# Engineering a nanobody against a bacterial DUF3791 domain-containing protein

The nanobody covered a largely helical surface near the amino terminus of its target, a bacterial DUF3791 domain-containing protein. Aromatic and aliphatic side chains lay there among polar groups able to form hydrogen bonds.

Target sequence: MNKETFSFVIYMIHACANKWGKLPSEVYHLLSKADCIDKFLVLHFDVLHTQSTSYIVDDIKEYLEVRGVNL

Starting nanobody: QVQLVETGGGLVQPGGSLRLSCAASGFTFSDSDMGWARQVPGKGLEWVSYISTGGLKIYQSSVKGRFTISRDNAKSTVYLQMNSLKPEDTAVYYCARFVFYYDSSGDLEMGIYWGQGTQVTVSS

This is the structural model for those sequences.
Amino acid sequence: MNKETFSFVIYMIHACANKWGKLPSEVYHLLSKADCIDKFLVLHFDVLHTQSTSYIVDDIKEYLEVRGVNL
Amino acid sequence: QVQLVETGGGLVQPGGSLRLSCAASGFTFSDSDMGWARQVPGKGLEWVSYISTGGLKIYQSSVKGRFTISRDNAKSTVYLQMNSLKPEDTAVYYCARFVFYYDSSGDLEMGIYWGQGTQVTVSS
């Protein structure tokens, strides 16, 4: 994982934590349940990182809900 | 002044171990997330590990199970224990400080401050 992709993952964990009122560790565990880091954030980095933070946070929420992971 | 000073690098044989230390000063260490990155010769900078203020630890897949990040808030120091070292781990290792803040538009921003680096060489 290169510097840019890893930085994006860290940033998005904190952005989700702020929006959802959760700890970064809780967000990391939720994302891990659905393999969201590798199969969504990293895999689609080139498209996602050009989007607004709020839009990406909502996309992550939808990704988790489709896979049965509730906030 | 914010300072990050890495120590503990050196020459080691494959399969060996090293422990890197990063002494931090000039900021409230316990309030900052920290990490390690490395500059591999002939390649770009890559992330190695991350530790949050709350103890969340994240590793690059190639080092997971071999490297351990930790912090000692009382000593303002972050560590990287590197076991089962491989020639591929040869790099300059940098300590990193993450800073999160809201800009004037209310958007979350992230800044990264880098140390000077310490050389790790894994060679027979």
């Amino acid at each position: 994982m290169n510097k840019e992709t890893f930085s994006f993952v860290i940033y998005m964990i904190h952005a989700c934590a702020n929006k959802w009122g959760k700890l970064p560790s809780e967000v990391y565990h939720l994302l891990s349940k659905a393999d969201c880091i590798d199969k969504f954030l990293v895999l689609h980095f080139d498209v996602l990182h050009t989007q607004s933070t709020s839009y990406i946070v909502d996309d992550i929420k939808e990704y988790l809900e489709v896979r049965g992971v509730n906030l | 002044q914010v300072q990050l000073v890495e120590t503990g690098g050196g020459l080691v044989q494959p399969g060996g171990s090293l422990r890197l230390s990063c002494a931090a000063s000039g900021f409230t260490f316990s309030d900052s997330d920290m990490g390690w990155a490395r500059q591999v010769p002939g390649k770009g900078l890559e992330w190695v590990s991350y530790i949050s203020t709350g103890g969340l630890k994240i590793y690059q897949s190639s080092v997971k199970g071999r490297f351990t990040i930790s912090r000692d808030n009382a000593k303002s120091t972050v560590y990287l224990q590197m076991n089962s070292l491989k020639p591929e781990d040869t790099a300059v290792y940098y300590c990193a400080r993450f800073v999160f803040y809201y800009d004037s538009s209310g958007d979350l921003e992230m800044g990264i401050y880098w140390g000077q680096g310490t050389q790790v060489t894994v060679s027979s």

Numbering is sequential along each chain and follows no antibody scheme. Every residue mentioned below position 30 belongs to the target, and every one above it to the binder.

Initially, the binder's Asp33 in CDR1 and Tyr50 in CDR2 hydrogen-bonded to target His14. CDR2 also covered target Phe6, Ile10, Ser25 and Tyr28, while CDR3 lay along the helix from Ser7 to Asn18.

All structures here were computed, and each outcome reflects an assessment of a predicted interface, not a measurement. Each step made several replacements in the incumbent, the best design up to that point.

## Step 1: Tyrosine 50 to lysine, leucine 56 to tryptophan, leucine 108 to methionine, methionine 110 to asparagine

Predicted binding was much weaker, and the starting design remained the incumbent. Tyr50 had rested against target Phe6 and Ile10, and Met110 against Ser7 and Tyr11. The variant could not be placed reliably, but charged lysine and small, polar asparagine plausibly made poor substitutes on this partly hydrophobic surface.

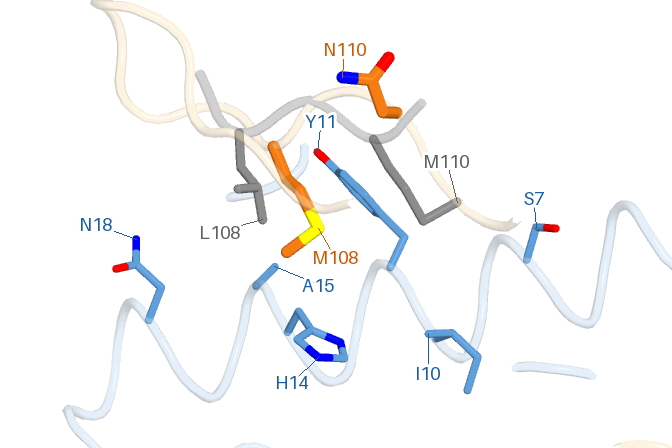
Leucine 108 to methionine and methionine 110 to asparagine, with old side chains gray, new ones orange, and target residues including Ser7, Tyr11 and His14 blue. Dashes in these pictures mark polar contacts in a single prediction; the description keeps to bonds found in a majority of the models.

## Step 2: Aspartate 31 to lysine, glycine 54 to glutamate, leucine 56 to phenylalanine

This combination was predicted to be advantageous, and all three replacements were carried forward. Where glycine had made no lasting contact, Glu54 reached target Leu23 and hydrogen-bonded to both the backbone and side chain of Ser25. Phe56 kept leucine's contacts with Ser25 and Tyr28, and its larger ring added Ile13 and Pro24. Position 31 stayed out of the interface, so the two CDR2 replacements were the likelier contributors.

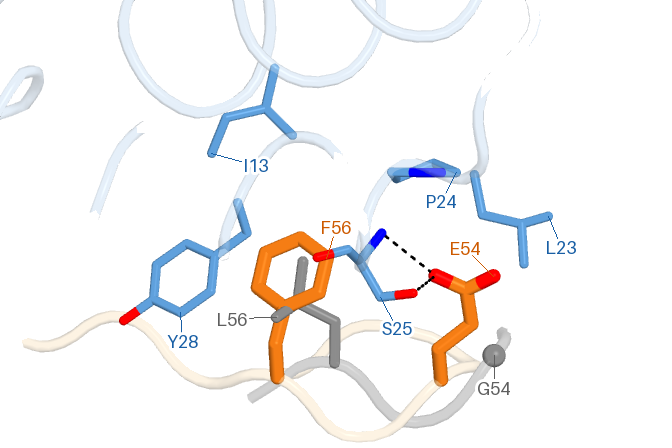
Leucine 56 to phenylalanine and glycine 54 to glutamate, beside target Ile13, Leu23, Pro24, Ser25 and Tyr28.

## Step 3: Tyrosine 50 to valine, tyrosine 59 to arginine, phenylalanine 100 to isoleucine, leucine 108 to arginine

These replacements were expected to reduce affinity greatly and were discarded. No dependable model of the complex emerged. Valine could not supply Tyr50's hydrogen bond to target His14, and arginine introduced a charge where Leu108 of CDR3 had nestled among Tyr11, His14 and Ala15. Either could have been costly.

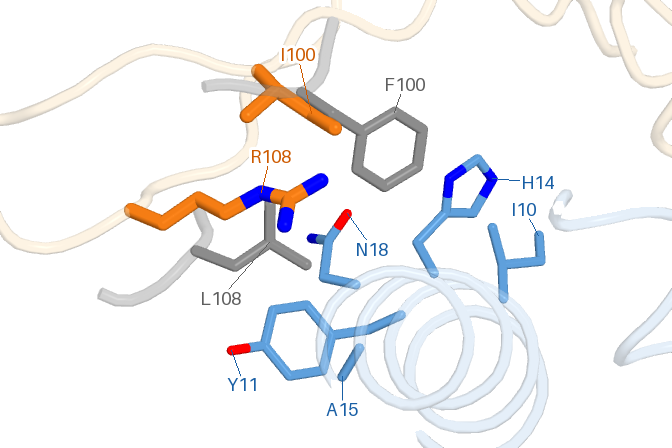
Leucine 108 to arginine and phenylalanine 100 to isoleucine, superimposed on the earlier pose near target Tyr11, His14 and Ala15.

## Step 4: Aspartate 33 to asparagine, tyrosine 50 to arginine, phenylalanine 56 to threonine, tyrosine 59 to valine

The incumbent stood, because predicted binding was far weaker. Both hydrogen-bond partners of target His14 had changed, and threonine offered much less surface than Phe56 to the patch around Ile13 and Tyr28. With the variant's position uncertain, these remained possible causes only.

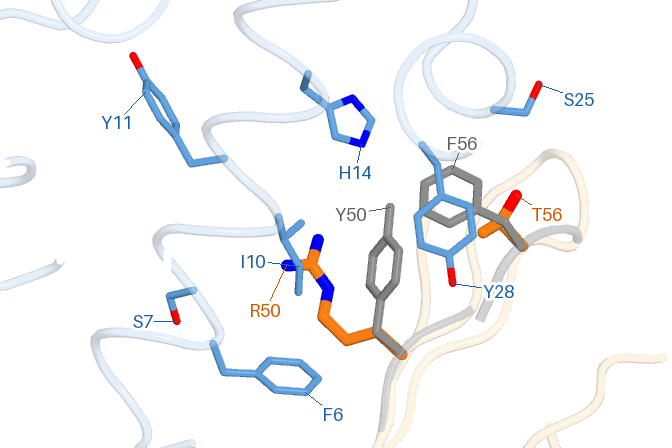
Tyrosine 50 to arginine and phenylalanine 56 to threonine, overlaid on the earlier pose near target Phe6, His14 and Tyr28.

## Step 5: Phenylalanine 56 to asparagine, isoleucine 58 to methionine, methionine 110 to threonine

The set was predicted to be severely damaging and was dropped. Phe56 had covered the target's Ile13 patch, Ile58 had met Phe6, and Met110 had met Ser7. New contacts could not be assigned, although smaller polar side chains at 56 and 110 probably removed packing in two separate regions.

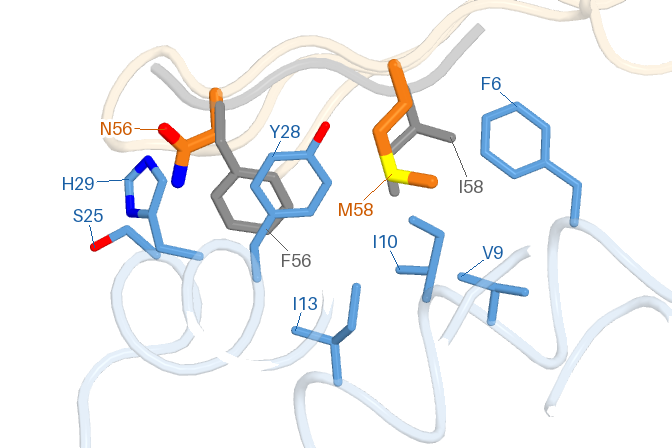
Isoleucine 58 to methionine and phenylalanine 56 to asparagine, with target Phe6, Ile13 and Tyr28.

## Step 6: Aspartate 33 to glutamine, glutamate 54 to aspartate, phenylalanine 56 to tryptophan, lysine 57 to valine

Predicted binding was weaker, leaving the incumbent in place. Trp56 touched the same four target residues as phenylalanine, but Gln33 lay against His14 without hydrogen-bonding. The shorter Asp54 kept only the bond to the Ser25 side chain, and Val57 lost a glancing contact with Tyr28. The missing hydrogen bonds offered the simplest explanation.

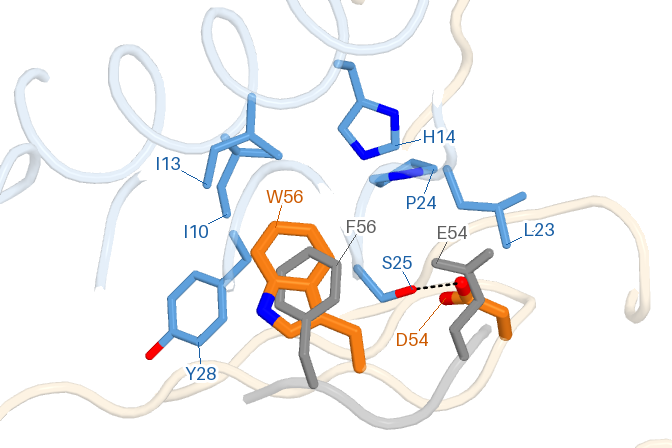
Phenylalanine 56 to tryptophan and glutamate 54 to aspartate, near target Ile13, Pro24, Ser25 and Tyr28.

## Step 7: Aspartate 33 to alanine, phenylalanine 56 to tryptophan, isoleucine 58 to aspartate, tyrosine 59 to phenylalanine

A large reduction in affinity was expected, and nothing was retained. The complex could not be modelled with confidence. Alanine had no side-chain group to bond with target His14, while Asp58 put a carboxylate where isoleucine had met Phe6, probably an unfavorable place to bury a charge.

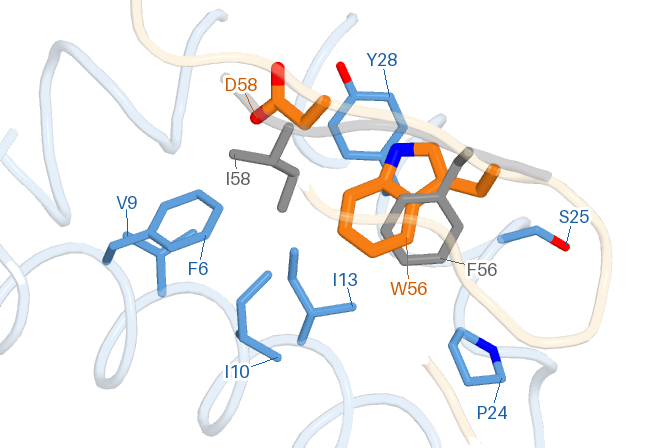
Phenylalanine 56 to tryptophan and isoleucine 58 to aspartate, beside target Phe6, Ile13 and Tyr28.

## Step 8: Glycine 55 to leucine, lysine 57 to alanine, tyrosine 102 to asparagine, glutamate 109 to isoleucine

Predicted binding was stronger, and the variant became the incumbent. The contacts did not explain why. Leu55 made no persistent contact, positions 57 and 109 still only grazed target Tyr28 and Tyr11 respectively, and Asn102 gave up tyrosine's hydrogen bond to Asn18. That bond appeared dispensable in this combination.

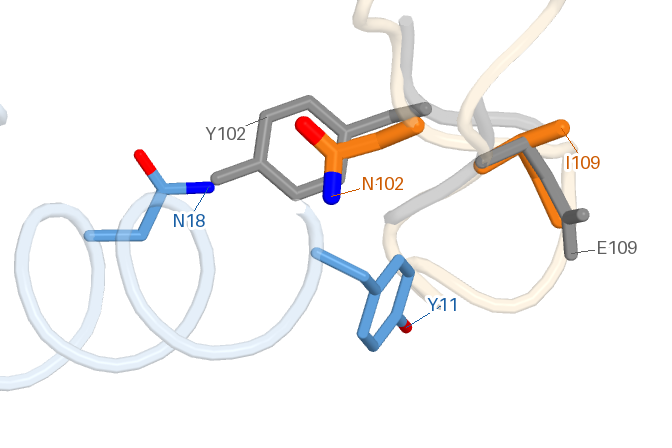
Tyrosine 102 to asparagine and glutamate 109 to isoleucine, with target Tyr11 and Asn18.

## Step 9: Isoleucine 58 to leucine, tyrosine 59 to asparagine, phenylalanine 100 to tryptophan, methionine 110 to glutamine

Together these were predicted to be highly damaging, so the incumbent was kept. Leu58 and Trp100 each reached more target residues than their predecessors. However, Gln110 merely brushed Ser7, where methionine had packed against Ser7, Ile10 and Tyr11, and the binder's Phe98 lost its contact with Ile10. The added contacts apparently could not compensate for disturbed packing between CDR3 and the helix.

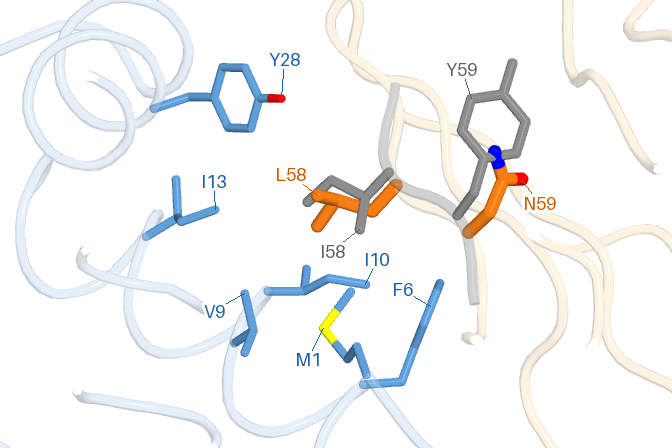
Isoleucine 58 to leucine and tyrosine 59 to asparagine, near target Met1, Phe6, Ile10 and Tyr28.

## Step 10: Aspartate 33 to lysine, phenylalanine 56 to methionine, phenylalanine 98 to aspartate, methionine 110 to tyrosine

With much weaker predicted binding, this variant was set aside. It reversed the charge beside target His14 and substituted a carboxylate for the ring lying on Ile10. Both seemed poor chemical matches, though no trustworthy geometry was available to check them.

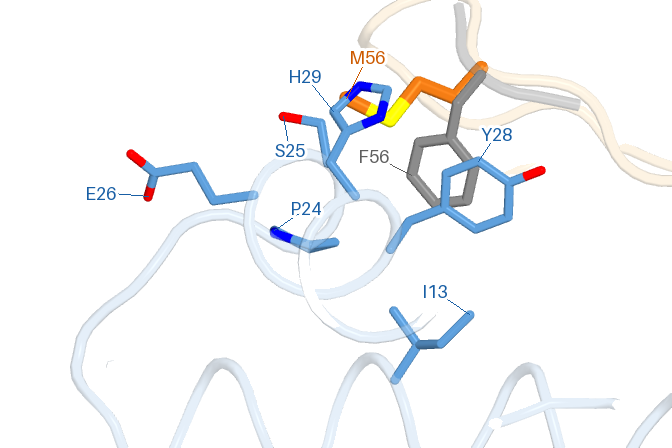
Phenylalanine 56 to methionine, placed on the earlier pose near target Ile13, Pro24, Ser25 and Tyr28.

## Step 11: Aspartate 33 to glutamate, glutamate 54 to aspartate, isoleucine 58 to proline, phenylalanine 98 to leucine

The replacements were expected to reduce affinity sharply and were not adopted. Glu33 lost the hydrogen bond to target His14, and Asp54 lost the one to the Ser25 backbone, suggesting that length mattered even with charge preserved. Packing also thinned: Pro58 no longer engaged Met1 or Phe6, and Leu98 scarcely reached Ile10, although the binder's Tyr50 gained packing against His14.

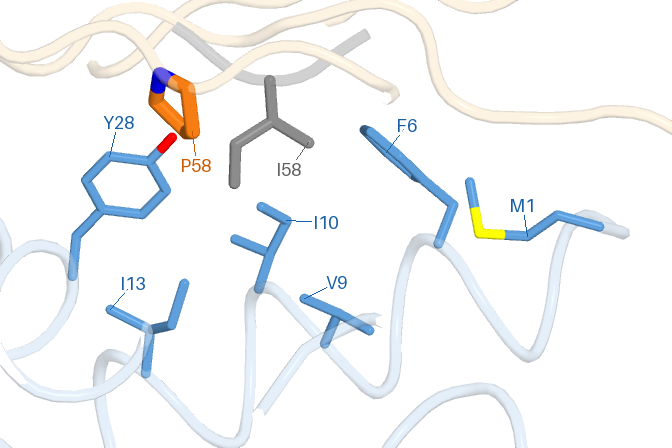
Isoleucine 58 to proline, with target Met1, Phe6 and Ile10.

## Step 12: Glutamate 54 to aspartate, phenylalanine 56 to leucine, phenylalanine 98 to tyrosine

Binding was predicted to be weaker, and the incumbent stayed. Here Asp54 kept both hydrogen bonds to target Ser25, so the shorter acid could make them in some settings. Leu56 surrendered Ile13 and Pro24, while Tyr98 traded packing on Ile10 for a faint contact with Phe6. These losses probably outweighed new framework contacts with target Met1 and Lys3.

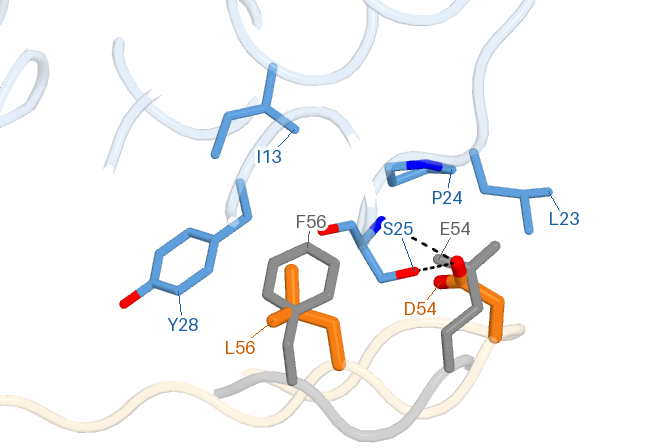
Phenylalanine 56 to leucine and glutamate 54 to aspartate, beside target Ile13, Pro24 and Ser25.

## Step 13: Aspartate 33 to tyrosine, phenylalanine 56 to tyrosine, methionine 110 to serine

This trio was predicted to be very damaging and was rejected. No reliable bound arrangement was found. Bulky tyrosine may have fitted poorly where Asp33 bonded to target His14, and serine was probably too small to span Ser7, Ile10 and Tyr11 as Met110 had.

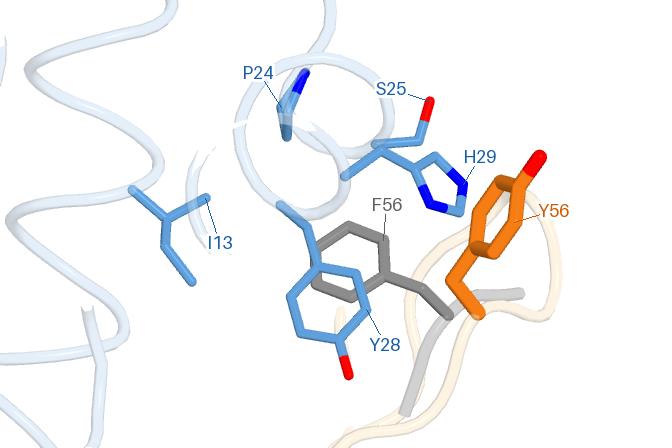
Phenylalanine 56 to tyrosine, near target Ile13, Pro24, Ser25 and Tyr28.

## Step 14: Serine 32 to histidine, threonine 53 to valine, alanine 57 to serine, asparagine 102 to leucine

These replacements were expected to enhance affinity, and all four entered the incumbent. Positions 32 and 53 had no stable target contact before or after, Ser57 still skimmed target Tyr28, and Leu102 just reached Asn18. Such marginal contacts left the gain unexplained, though an effect on loop shape was possible.

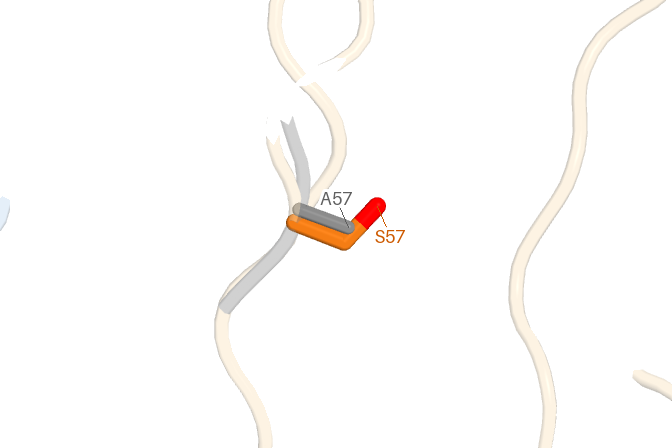
Alanine 57 to serine, with no target residue near enough to be drawn.

## Step 15: Tyrosine 50 to phenylalanine, isoleucine 58 to valine, leucine 102 to glutamine, methionine 110 to tyrosine

Predicted binding became far weaker, so the incumbent was unchanged. Phenylalanine lacked the hydroxyl that Tyr50 offered target His14, valine shortened the side chain against Met1 and Phe6, and a rigid ring displaced flexible Met110. Any of these might have mattered, and the uncertain model could not distinguish among them.

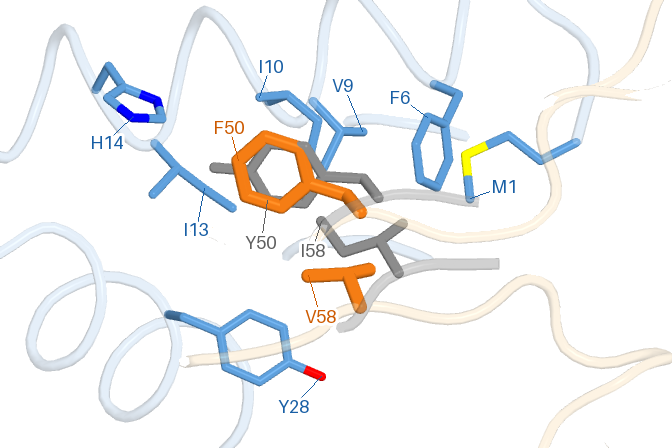
Isoleucine 58 to valine and tyrosine 50 to phenylalanine, with target Met1, Phe6, Ile10 and His14.

## Step 16: Aspartate 33 to methionine, tyrosine 50 to tryptophan, serine 57 to glutamate, leucine 108 to histidine

Affinity was expected to fall steeply, and the variant was discarded. Asp33, Tyr50 and Leu108 had all contacted target His14. Changing them together probably dismantled its surroundings, although the new interface could not be established.

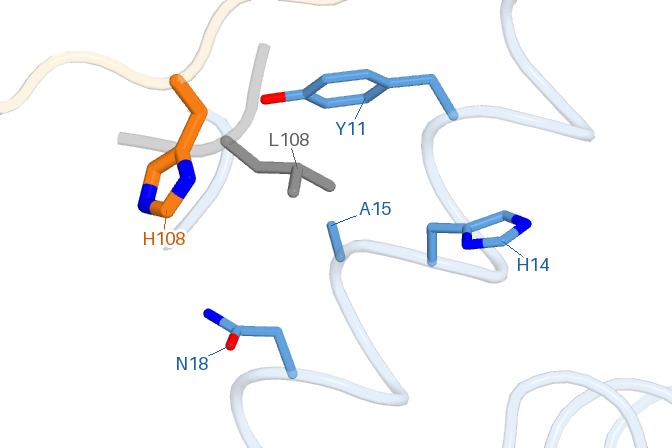
Leucine 108 to histidine, superimposed on the earlier pose beside target Tyr11, His14, Ala15 and Asn18.

## Step 17: Serine 52 to aspartate, glutamate 54 to lysine, phenylalanine 56 to alanine, isoleucine 58 to leucine

The combination was predicted to be strongly damaging and was not kept. Lys54 still touched target Ser25 but, lacking a side-chain acceptor, lost both hydrogen bonds. Ala56 retained only Tyr28, Asp52 made faint contacts, and Leu58 exchanged Met1 for Ile10. The losses at 54 and 56 likely dominated, despite a new bond from framework Trp47 to target Ser7.

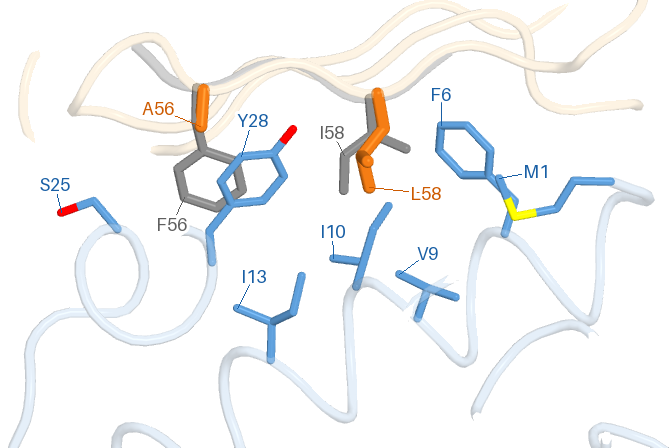
Isoleucine 58 to leucine and phenylalanine 56 to alanine, near target Phe6, Ile10, Ile13 and Tyr28.

## Step 18: Tyrosine 50 to asparagine, serine 57 to glycine, isoleucine 58 to phenylalanine

Much weaker predicted binding left the incumbent standing. Asn50 kept target Ile10 but lost Phe6 and the hydrogen bond to His14. Phe58 spread across Phe6, Ile10, Ile13 and Tyr28, while the neighboring Phe56 lost Ile13 and gained His29. The new ring may have competed for occupied surface without making up for Tyr50.

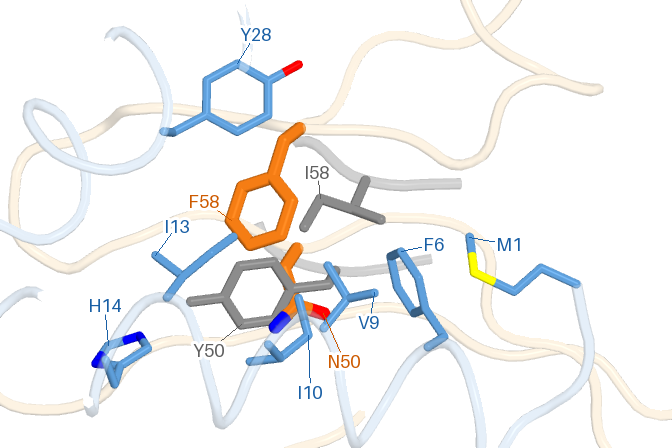
Isoleucine 58 to phenylalanine and tyrosine 50 to asparagine, with target Phe6, Ile10, Ile13 and His14.

## The resulting design and the target's preferences

The best design arose in step 14 and combined the replacements of steps 2, 8 and 14. Its interface was modelled confidently, and its predicted binding was far stronger than that of the starting nanobody.

Final sequence: QVQLVETGGGLVQPGGSLRLSCAASGFTFSKHDMGWARQVPGKGLEWVSYISVELFSIYQSSVKGRFTISRDNAKSTVYLQMNSLKPEDTAVYYCARFVFYLDSSGDLIMGIYWGQGTQVTVSS

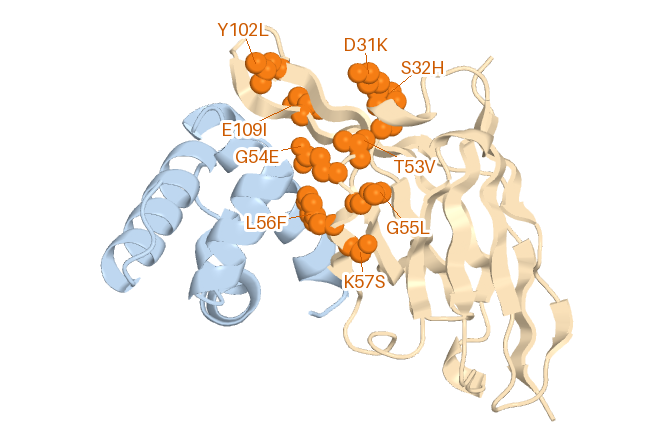
The whole final complex, with the target pale blue, the binder pale orange, and side chains differing from the start as orange spheres.

Because no replacement was tested alone, the preferences of single positions remained inferences. Around target His14, the predictions favored a short acid at binder position 33 and tyrosine at 50 for hydrogen bonding, with Phe100 and Leu108 packed alongside. The backbone of Leu108 also bonded to Tyr11. Along the same helix they favored nonpolar side chains: Ile58 on Phe6, Phe98 on Ile10, and flexible Met110 across Ser7, Ile10 and Tyr11. In the framework, Glu46 formed a salt bridge with target Lys3, Trp47 met Phe6, and Ser61 bonded to the Met1 backbone.

On the adjoining patch, the predictions favored glutamate at 54 to accept hydrogen bonds from target Ser25, and phenylalanine at 56 to span Ile13, Pro24, Ser25 and Tyr28. They disfavored combinations that removed the partners of His14, shrank residue 56, or put polar or charged groups in place of nonpolar packing. Once those contacts were established, the favored designs preserved them and varied the loop positions at the edge of the interface or outside it.